Engineer: Which surface of the target does the binder cover?

Analyst: The target is a cystatin-B-like protein from Pristiophorus japonicus. The binder, an 80-residue minibinder, lies across several strands, the neighbouring loops and part of a helix. Every structure and outcome we discuss is computed, and none is measured.

Engineer: The target sequence is: MDPTHPILGAPTSTEAVTEEIQQLVQSLKTDVEKELNRKFKIFHAISYKSQLVSGTNYFVKILVGDANDYIHVYIYRPLPQSKNKPCVNGVQTDKKLFDDIHHFSGTCQQQSS

The starting binder is: EPKWRLKIMSEEEDHMYVEGEFAGRRYTFVWIDGKVYLFFVEDGKLKAVELSEKELEKKLKKMDEESKKIMRRVIEKLRQ

The two are predicted to dock like this:
């Protein structure tokens, strides 16, 4: 890894959901429901961003209610050779259509002070 | 010359999701709250546009027969 070359690890711009991303999101629906202690009748990924790490972070905007009711879900997908399953690393509720989805839980850095 | 290809992803009494592809780009039609929205990404930004019955009917001309059946179901939702 060349630390002076910012392309590795930079978040992408917003992308349209693919079948692969929708399947990944649906496979983690129960994990999201457990984290929020909430069941979703409506749960459909609308857009996402990705970020290379050791594996890939996905930041997914998910429609969960009416046309203005979204959550953002942060998913980590390990490298294939690790044999670990994808997991939910964070959920933000009460999002609107135009709320930015590339915000990674940056407020977590403040917990140490 | 390009044609819409549609697939129903979910259909319930109060909402319906249809994924579509046109000219190599992905779109989502959503019927919810008595309205139809088209979601897509343009220049790295998520966009949503409310579509009228007239706009939906205009799109029928560029759909294959399977997709026309799906779009007519969407249009019926607006008439309720």
């Amino acid at each position: 890894m060349d630390p002076t070359h910012p392309i590795l690890g930079a978040p992408t711009s917003t992308e349209a959901v693919t079948e692969e991303i929708q399947q990944l999101v649906q496979s983690l629906k129960t994990d999201v429901e457990k984290e929020l202690n909430r069941k979703f009748k409506i749960f459909h990924a609308i857009s996402y961003k990705s970020q290379l790490v050791s594996g890939t972070n996905y930041f997914v905007k998910i429609l969960v209610g009416d046309a203005n009711d979204y959550i953002h879900v942060y998913i980590y997908r390990p490298l294939p050779q690790s044999k670990n399953k994808p997991c939910v690393n964070g959920v933000q509720t009460d999002k609107k259509l135009f709320d930015d989805i590339h915000h990674f839980s940056g407020t977590c850095q403040q917990q140490s002070s | 010359e390009p044609k819409w290809r549609l697939k129903i992803m979910s259909e319930e009494e109060d909402h319906m999701y249809v994924e579509g592809e046109f000219a190599g780009r992905r779109y989502t039609f959503v019927w919810i709250d008595g309205k139809v929205y088209l979601f897509f990404v343009e220049d790295g930004k998520l966009k949503a546009v409310e579509l009228s019955e007239k706009e939906l009917e205009k799109k029928l001309k560029k759909m294959d027969e399977e997709s026309k059946k799906i779009m007519r179901r969407v249009i019926e939702k607006l008439r309720q």

Each round is compared with the incumbent, the best design so far. What does R26L/V30T do to the starting design?

Analyst: It gives a poorer predicted binder. On the binder's third strand, R26 hydrogen-bonds to the backbone of target V17. Leucine cannot do that and only grazes target A16, V17 and T18, while threonine at 30 gives up valine's faint contact with target L63. Either mutation could be responsible.

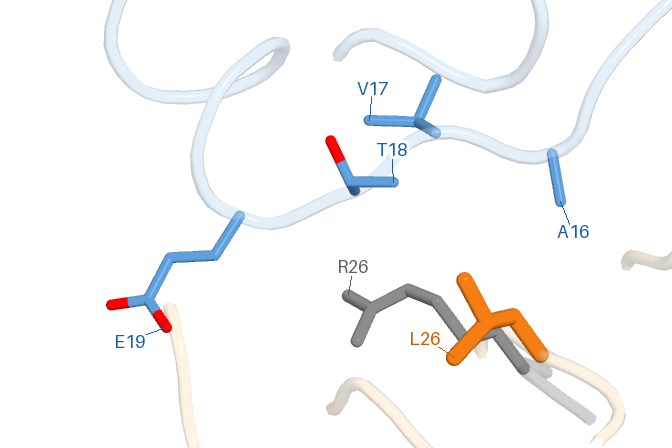
R26L beside target A16, V17, T18 and E19, with the old side chain gray, the new one orange and target residues blue. Only one of the repeated predictions is pictured each time, with dashes for its possible hydrogen bonds; some don't hold up in repeat predictions, and the text doesn't count them.

Engineer: How about D14E/A48G?

Analyst: The predicted effect is negative. The binder's loop residue D14 has a salt bridge to target K41, which the longer glutamate hardly engages. Glycine at 48, on the fifth strand, stays at the fringe of target L97 and F98, and binder I32 loses its packing against target D66. Glycine often destabilizes strands, but this pair cannot separate the causes.

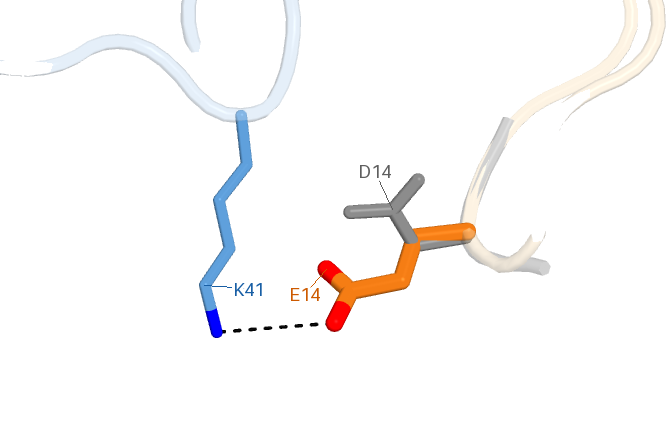
D14E near target K41, with the old binder laid onto the new pose.

Engineer: And L46M, on that fifth strand?

Analyst: Predicted affinity falls. Binder L46 nestles against target I46, S47, K61 and L97, whereas methionine keeps only I46 and S47. Both are hydrophobic, so the branched shape of leucine probably fills this spot better than a slender, flexible chain.

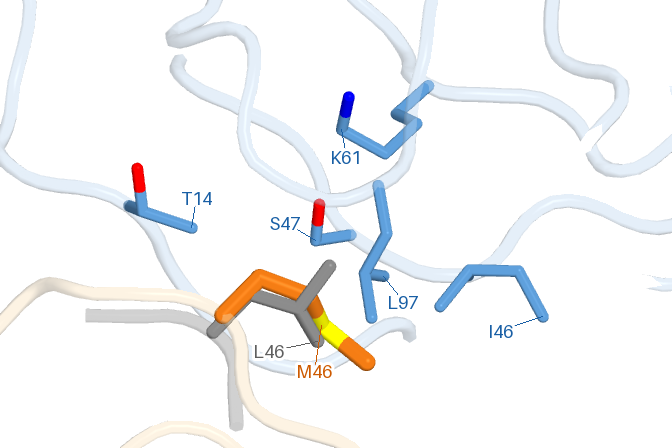
L46M among target T14, I46, S47, K61 and L97.

Engineer: What happens with E12D, in a binder loop?

Analyst: It is predicted to be tolerated, with no real change. The glutamate has no lasting contact with the target, while aspartate forms a salt bridge to target K41, and binder E19 gains a hydrogen bond to target Q22. These bring no net benefit, perhaps because water competes well for such polar groups. The starting design remains the incumbent.

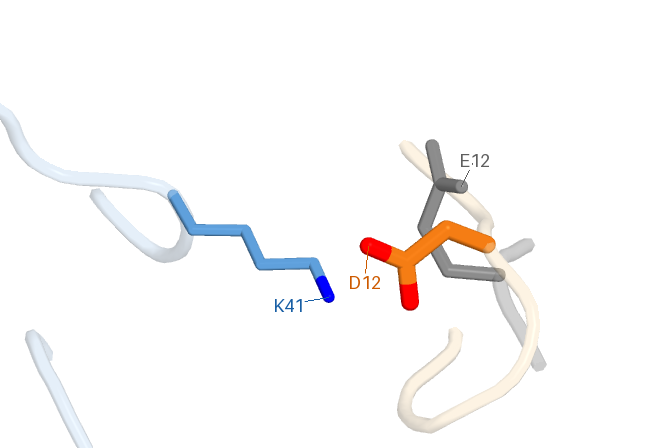
E12D with target K41.

Engineer: What about R26I?

Analyst: The modelled interface holds level. Isoleucine trades the hydrogen bond to the backbone of target V17 for packing against target T18. That bond is evidently replaceable, so its loss alone is an unlikely explanation for the result of R26L/V30T.

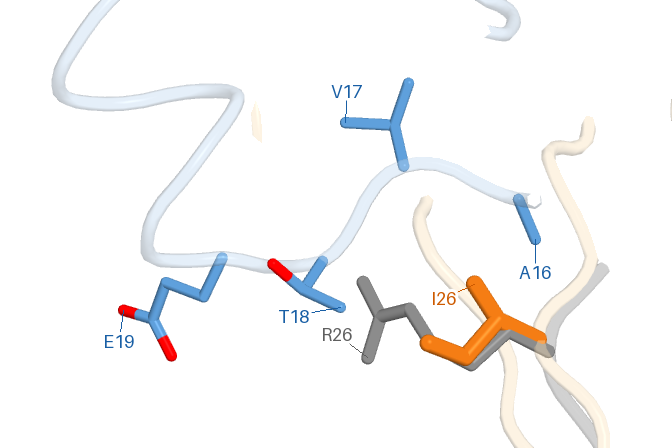
R26I alongside target A16, V17, T18 and E19.

Engineer: How does G44Q fare?

Analyst: Predicted affinity stays about the same. In a binder loop, G44 makes a hydrogen bond through its backbone to target T14, and glutamine instead rests against target S13. There seems to be room for a side chain here, but the exchange earns nothing.

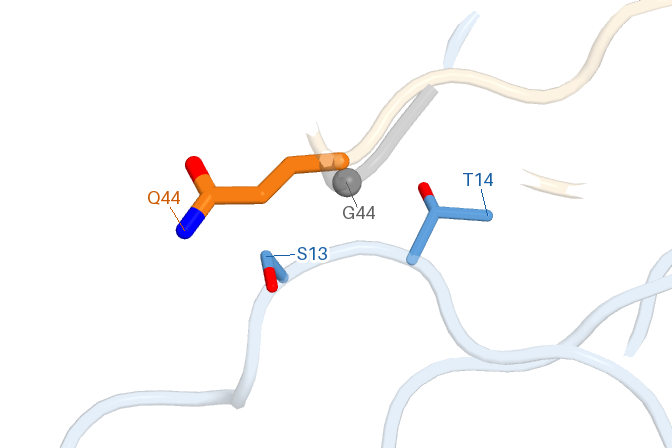
G44Q next to target S13 and T14.

Engineer: What does F39V/V41T do on the fourth strand?

Analyst: The modelled interface deteriorates severely. In the incumbent, F39 lies against target I46 and L97, and V41 against target T14, E15 and A16. The variant cannot be placed on the target with confidence, so its contacts are unknown. Shrinking one hydrophobic side chain and making its neighbour polar plausibly removes important packing, though I cannot divide the blame.

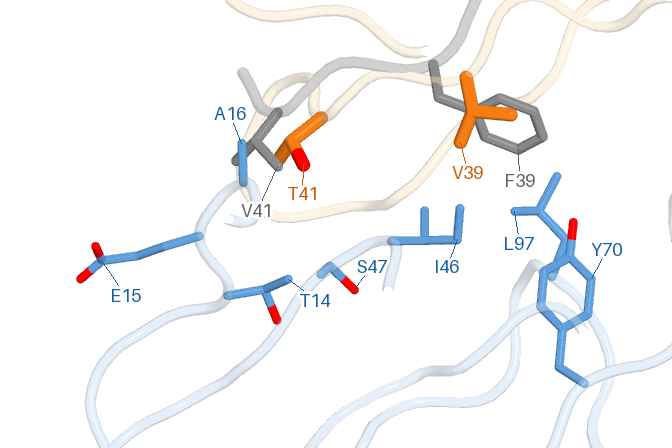
F39V/V41T with target T14, E15, A16, I46, S47, Y70 and L97.

Engineer: And F39L by itself?

Analyst: That is a far poorer predicted binder. Leucine still reaches target L97 but no longer target I46, and binder L46 loses target S47. A backbone-to-backbone hydrogen bond between binder G44 and target T14 appears, and binder D33 is no longer close to the like charge of target D66, yet neither compensates. Hydrophobicity alone seems insufficient at 39, where a broad ring can span I46 and L97.

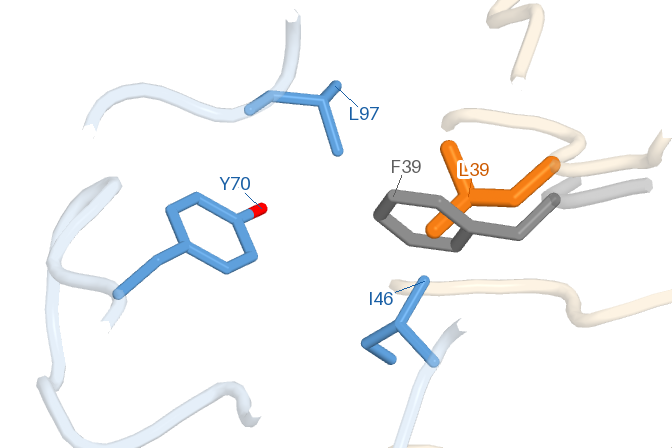
F39L facing target I46, Y70 and L97.

Engineer: What about F39D?

Analyst: It is predicted to be highly damaging, and no reliable binding arrangement emerges. Aspartate removes the ring and would put a charge against the hydrocarbon side chains of target I46 and L97. My inference is that it both underfills the site and is costly to strip of water.

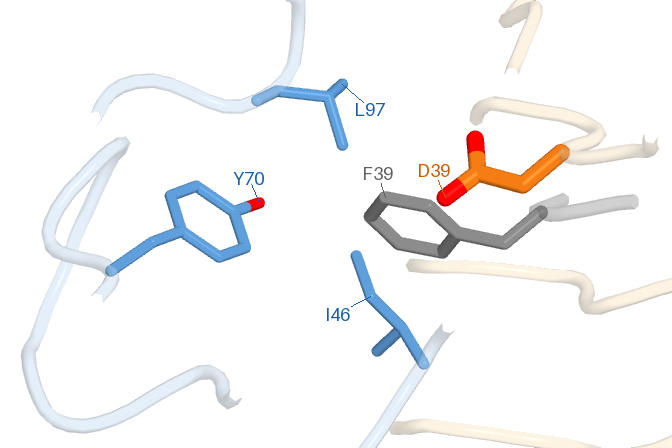
F39D with target I46, Y70 and L97.

Engineer: On the first strand, what does K7N do?

Analyst: The predicted effect is neutral. Binder K7 only brushes target E19, and the shorter, uncharged asparagine makes no persistent contact. There is apparently little to lose here in this design.

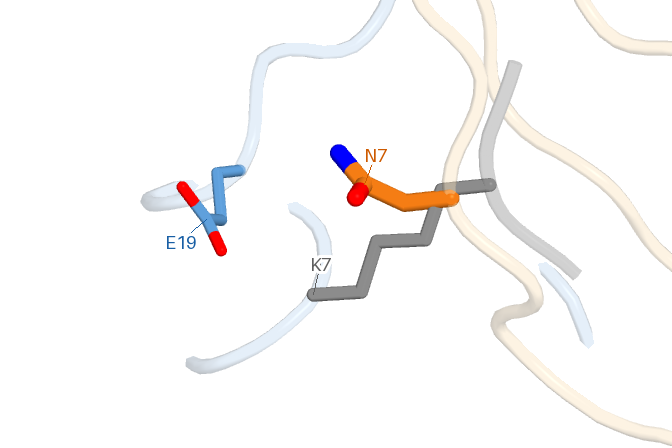
K7N near target E19.

Engineer: And D14W?

Analyst: Predicted affinity is essentially unchanged. The salt bridge to target K41 goes, and tryptophan leans on target I42 instead. The new packing may offset the loss, or the salt bridge may be worth little. The incumbent is still the starting design.

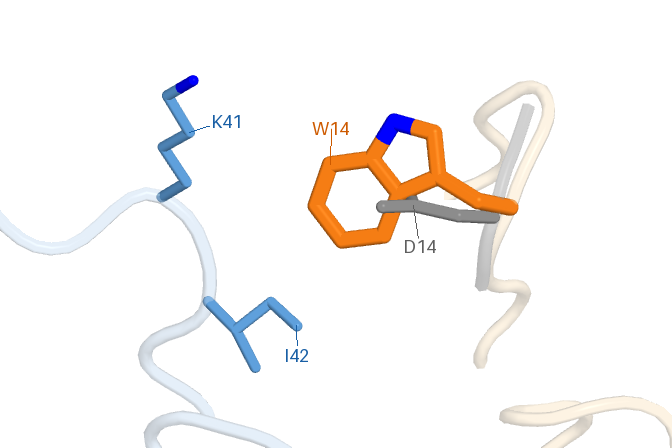
D14W beside target K41 and I42.

Engineer: What comes of A48Q?

Analyst: Predicted affinity rises sharply. Alanine scarcely reaches target L97, whereas glutamine packs against it and hydrogen-bonds to the backbone of target A67. The longer side chain seems to suit a site where a hydrophobic surface lies next to an available backbone group, serving one with its methylenes and the other with its amide. A48Q is carried forward in the new incumbent.

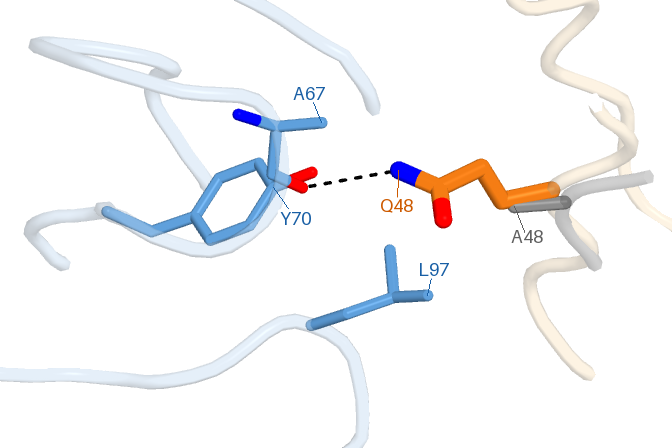
A48Q with target A67, Y70 and L97.

Engineer: How does S10F/F39Y compare with that?

Analyst: The modelled interface improves. On the first strand, S10 has only a glancing contact with target H44, while phenylalanine packs against target Q22, Q26 and H44. Tyrosine at 39 keeps the ring on target I46 and L97 and adds a hydrogen bond to target Y70. Binder M9 also settles against target E19, and binder H15 gains packing and a hydrogen bond with target H44. Both mutations are chemically plausible contributors, but neither is isolated. Both join the incumbent.

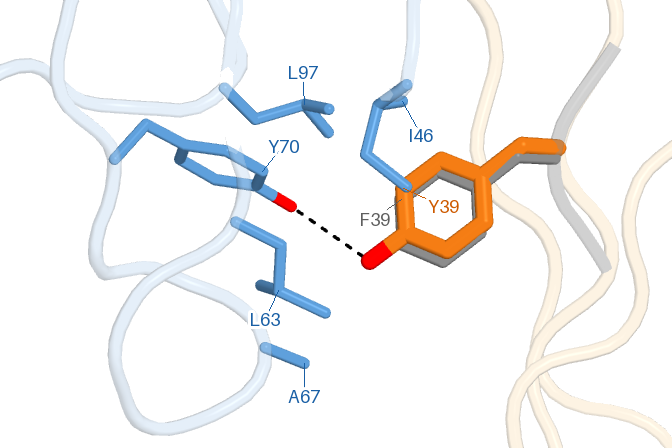
F39Y among target I46, L63, A67, Y70 and L97.

Engineer: What does R26F do in this design?

Analyst: It is predicted to be damaging. Here R26 both hydrogen-bonds to the backbone of target V17 and lies against target T18. Phenylalanine keeps only the T18 contact, while binder K7 gains packing on target E19. Since isoleucine drops the same bond without penalty in the starting design, the ring's shape or the changed background may matter. The contacts do not settle it.

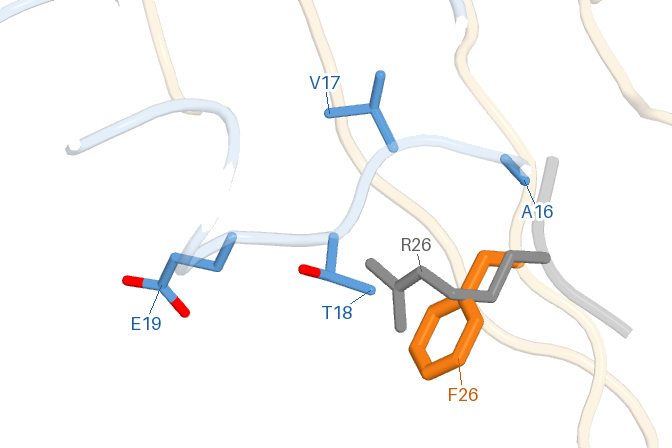
R26F alongside target A16, V17, T18 and E19.

Engineer: And E19L, on the binder's second strand?

Analyst: It makes a better predicted binder. The binder's glutamate only skims target V17 and Q22, while leucine packs against the target's own E19, in the helix. Removing a negative charge near that acid may help, and leucine can cover the hydrocarbon part of its side chain. Binder K7 now also rests on target E19, binder Y17 on target Q22, and binder R26 gains a hydrogen bond to the backbone of target A16. Binder G44 loses its bond to target T14. The incumbent takes on E19L.

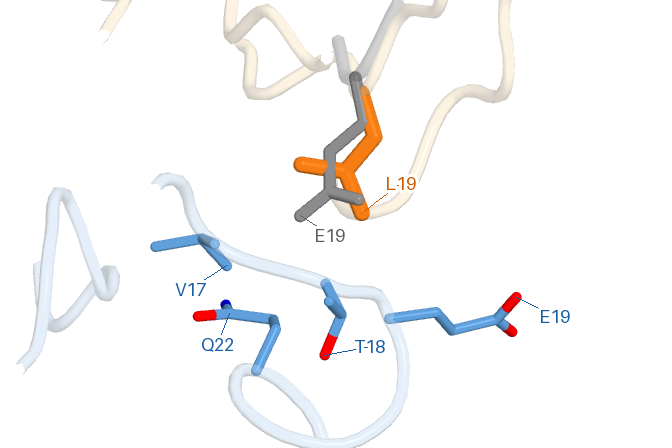
E19L with target V17, T18, E19 and Q22.

Engineer: What about D33G, in a binder loop?

Analyst: The modelled interface is no better and no worse. D33 sits close to target D66, another negative charge, and glycine removes that pairing without making a stable contact of its own. The repulsion may be mild, or the extra flexibility may cancel the relief. D33 stays.

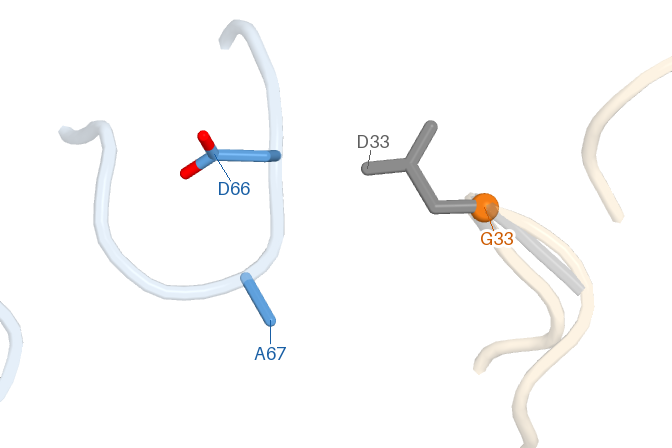
D33G near target D66 and A67.

Engineer: And D14Q?

Analyst: It is predicted to be tolerated, without gain. Glutamine gives up the salt bridge to target K41 and finds no steady partner. Binder H15 picks up a hydrogen bond to the backbone of K41, binder G44 regains its bond to target T14, and binder D33 is no longer near target D66. Together with D14W, this suggests the salt bridge is dispensable, though D14 remains in the incumbent.

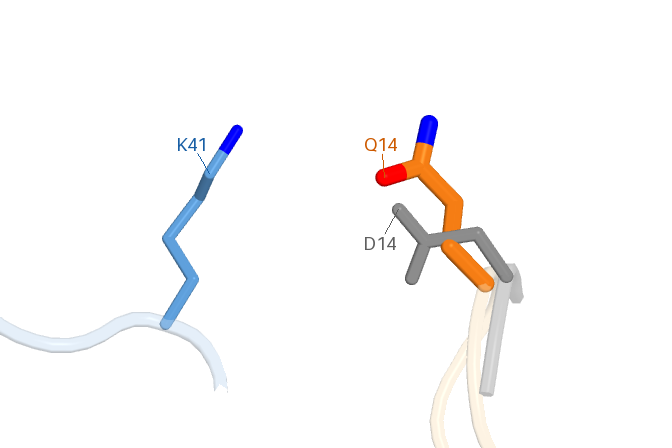
D14Q with target K41.

Engineer: What happens with Y17H/L19E, both on the second strand?

Analyst: Predicted affinity falls. Binder Y17 packs against target Q22, H44 and A45 and hydrogen-bonds to the backbone of A45, while the smaller histidine keeps only H44. Glutamate at 19 swaps the packing on target E19 for a hydrogen bond to target Q22. Binder R26 loses its packing and bond with target A16, although binder G44 recovers its bond to target T14. Undoing E19L probably explains part of the fall, so the cost of Y17H itself is uncertain.

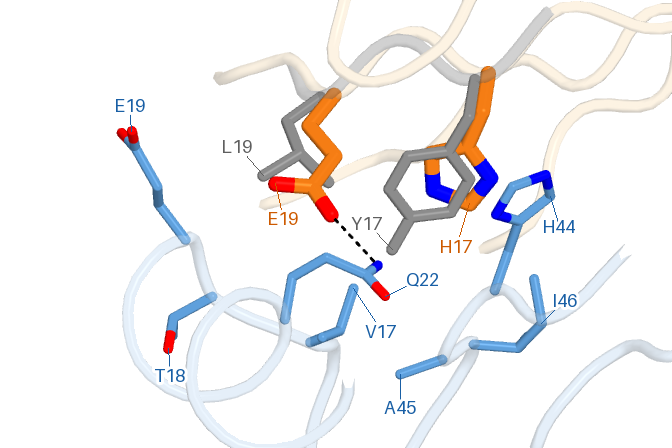
Y17H/L19E with target V17, T18, E19, Q22, H44, A45 and I46.

Engineer: Which design is best overall?

Analyst: The one carrying S10F/E19L/F39Y/A48Q. It is a far better predicted binder than the start, and its interface is modelled with confidence. In that model, binder Q48 also hydrogen-bonds to target Y70, binder K7 forms a salt bridge with target E19, and binder F10 keeps H44 as its packing partner on the target.

Its sequence is: EPKWRLKIMFEEEDHMYVLGEFAGRRYTFVWIDGKVYLYFVEDGKLKQVELSEKELEKKLKKMDEESKKIMRRVIEKLRQ

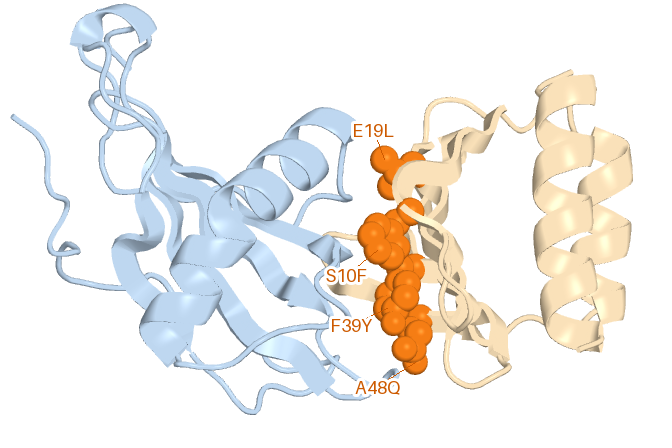
The whole final complex, with the target pale blue, the binder pale orange and the side chains that differ from the start as orange spheres.

Engineer: So what does this target want from a binder?

Analyst: The predictions favor close coverage of the hydrophobic patch at target I46 and L97, with hydrogen bonds at its rim. That means an aromatic ring at binder 39, leucine at 46, and glutamine at 48 reaching the backbone of target A67. Toward the target's helix and H44, they favor leucine over glutamate at binder 19. Y17 and F10 in that region, V41 against the target's T14 to A16 loop, and the hydroxyl of Y39 all belong to the best design, but their individual worth is untested.

The predictions argue against a smaller or charged side chain at binder 39, methionine at 46 and phenylalanine at 26, where arginine serves and isoleucine is tolerated in the starting design. Binder positions 7, 12, 14, 33 and 44 each accept substitution, and the charge changes tried there alone bring no predicted gain. The modelled improvements come with side chains that pack more fully against the target, some of them adding a hydrogen bond as well.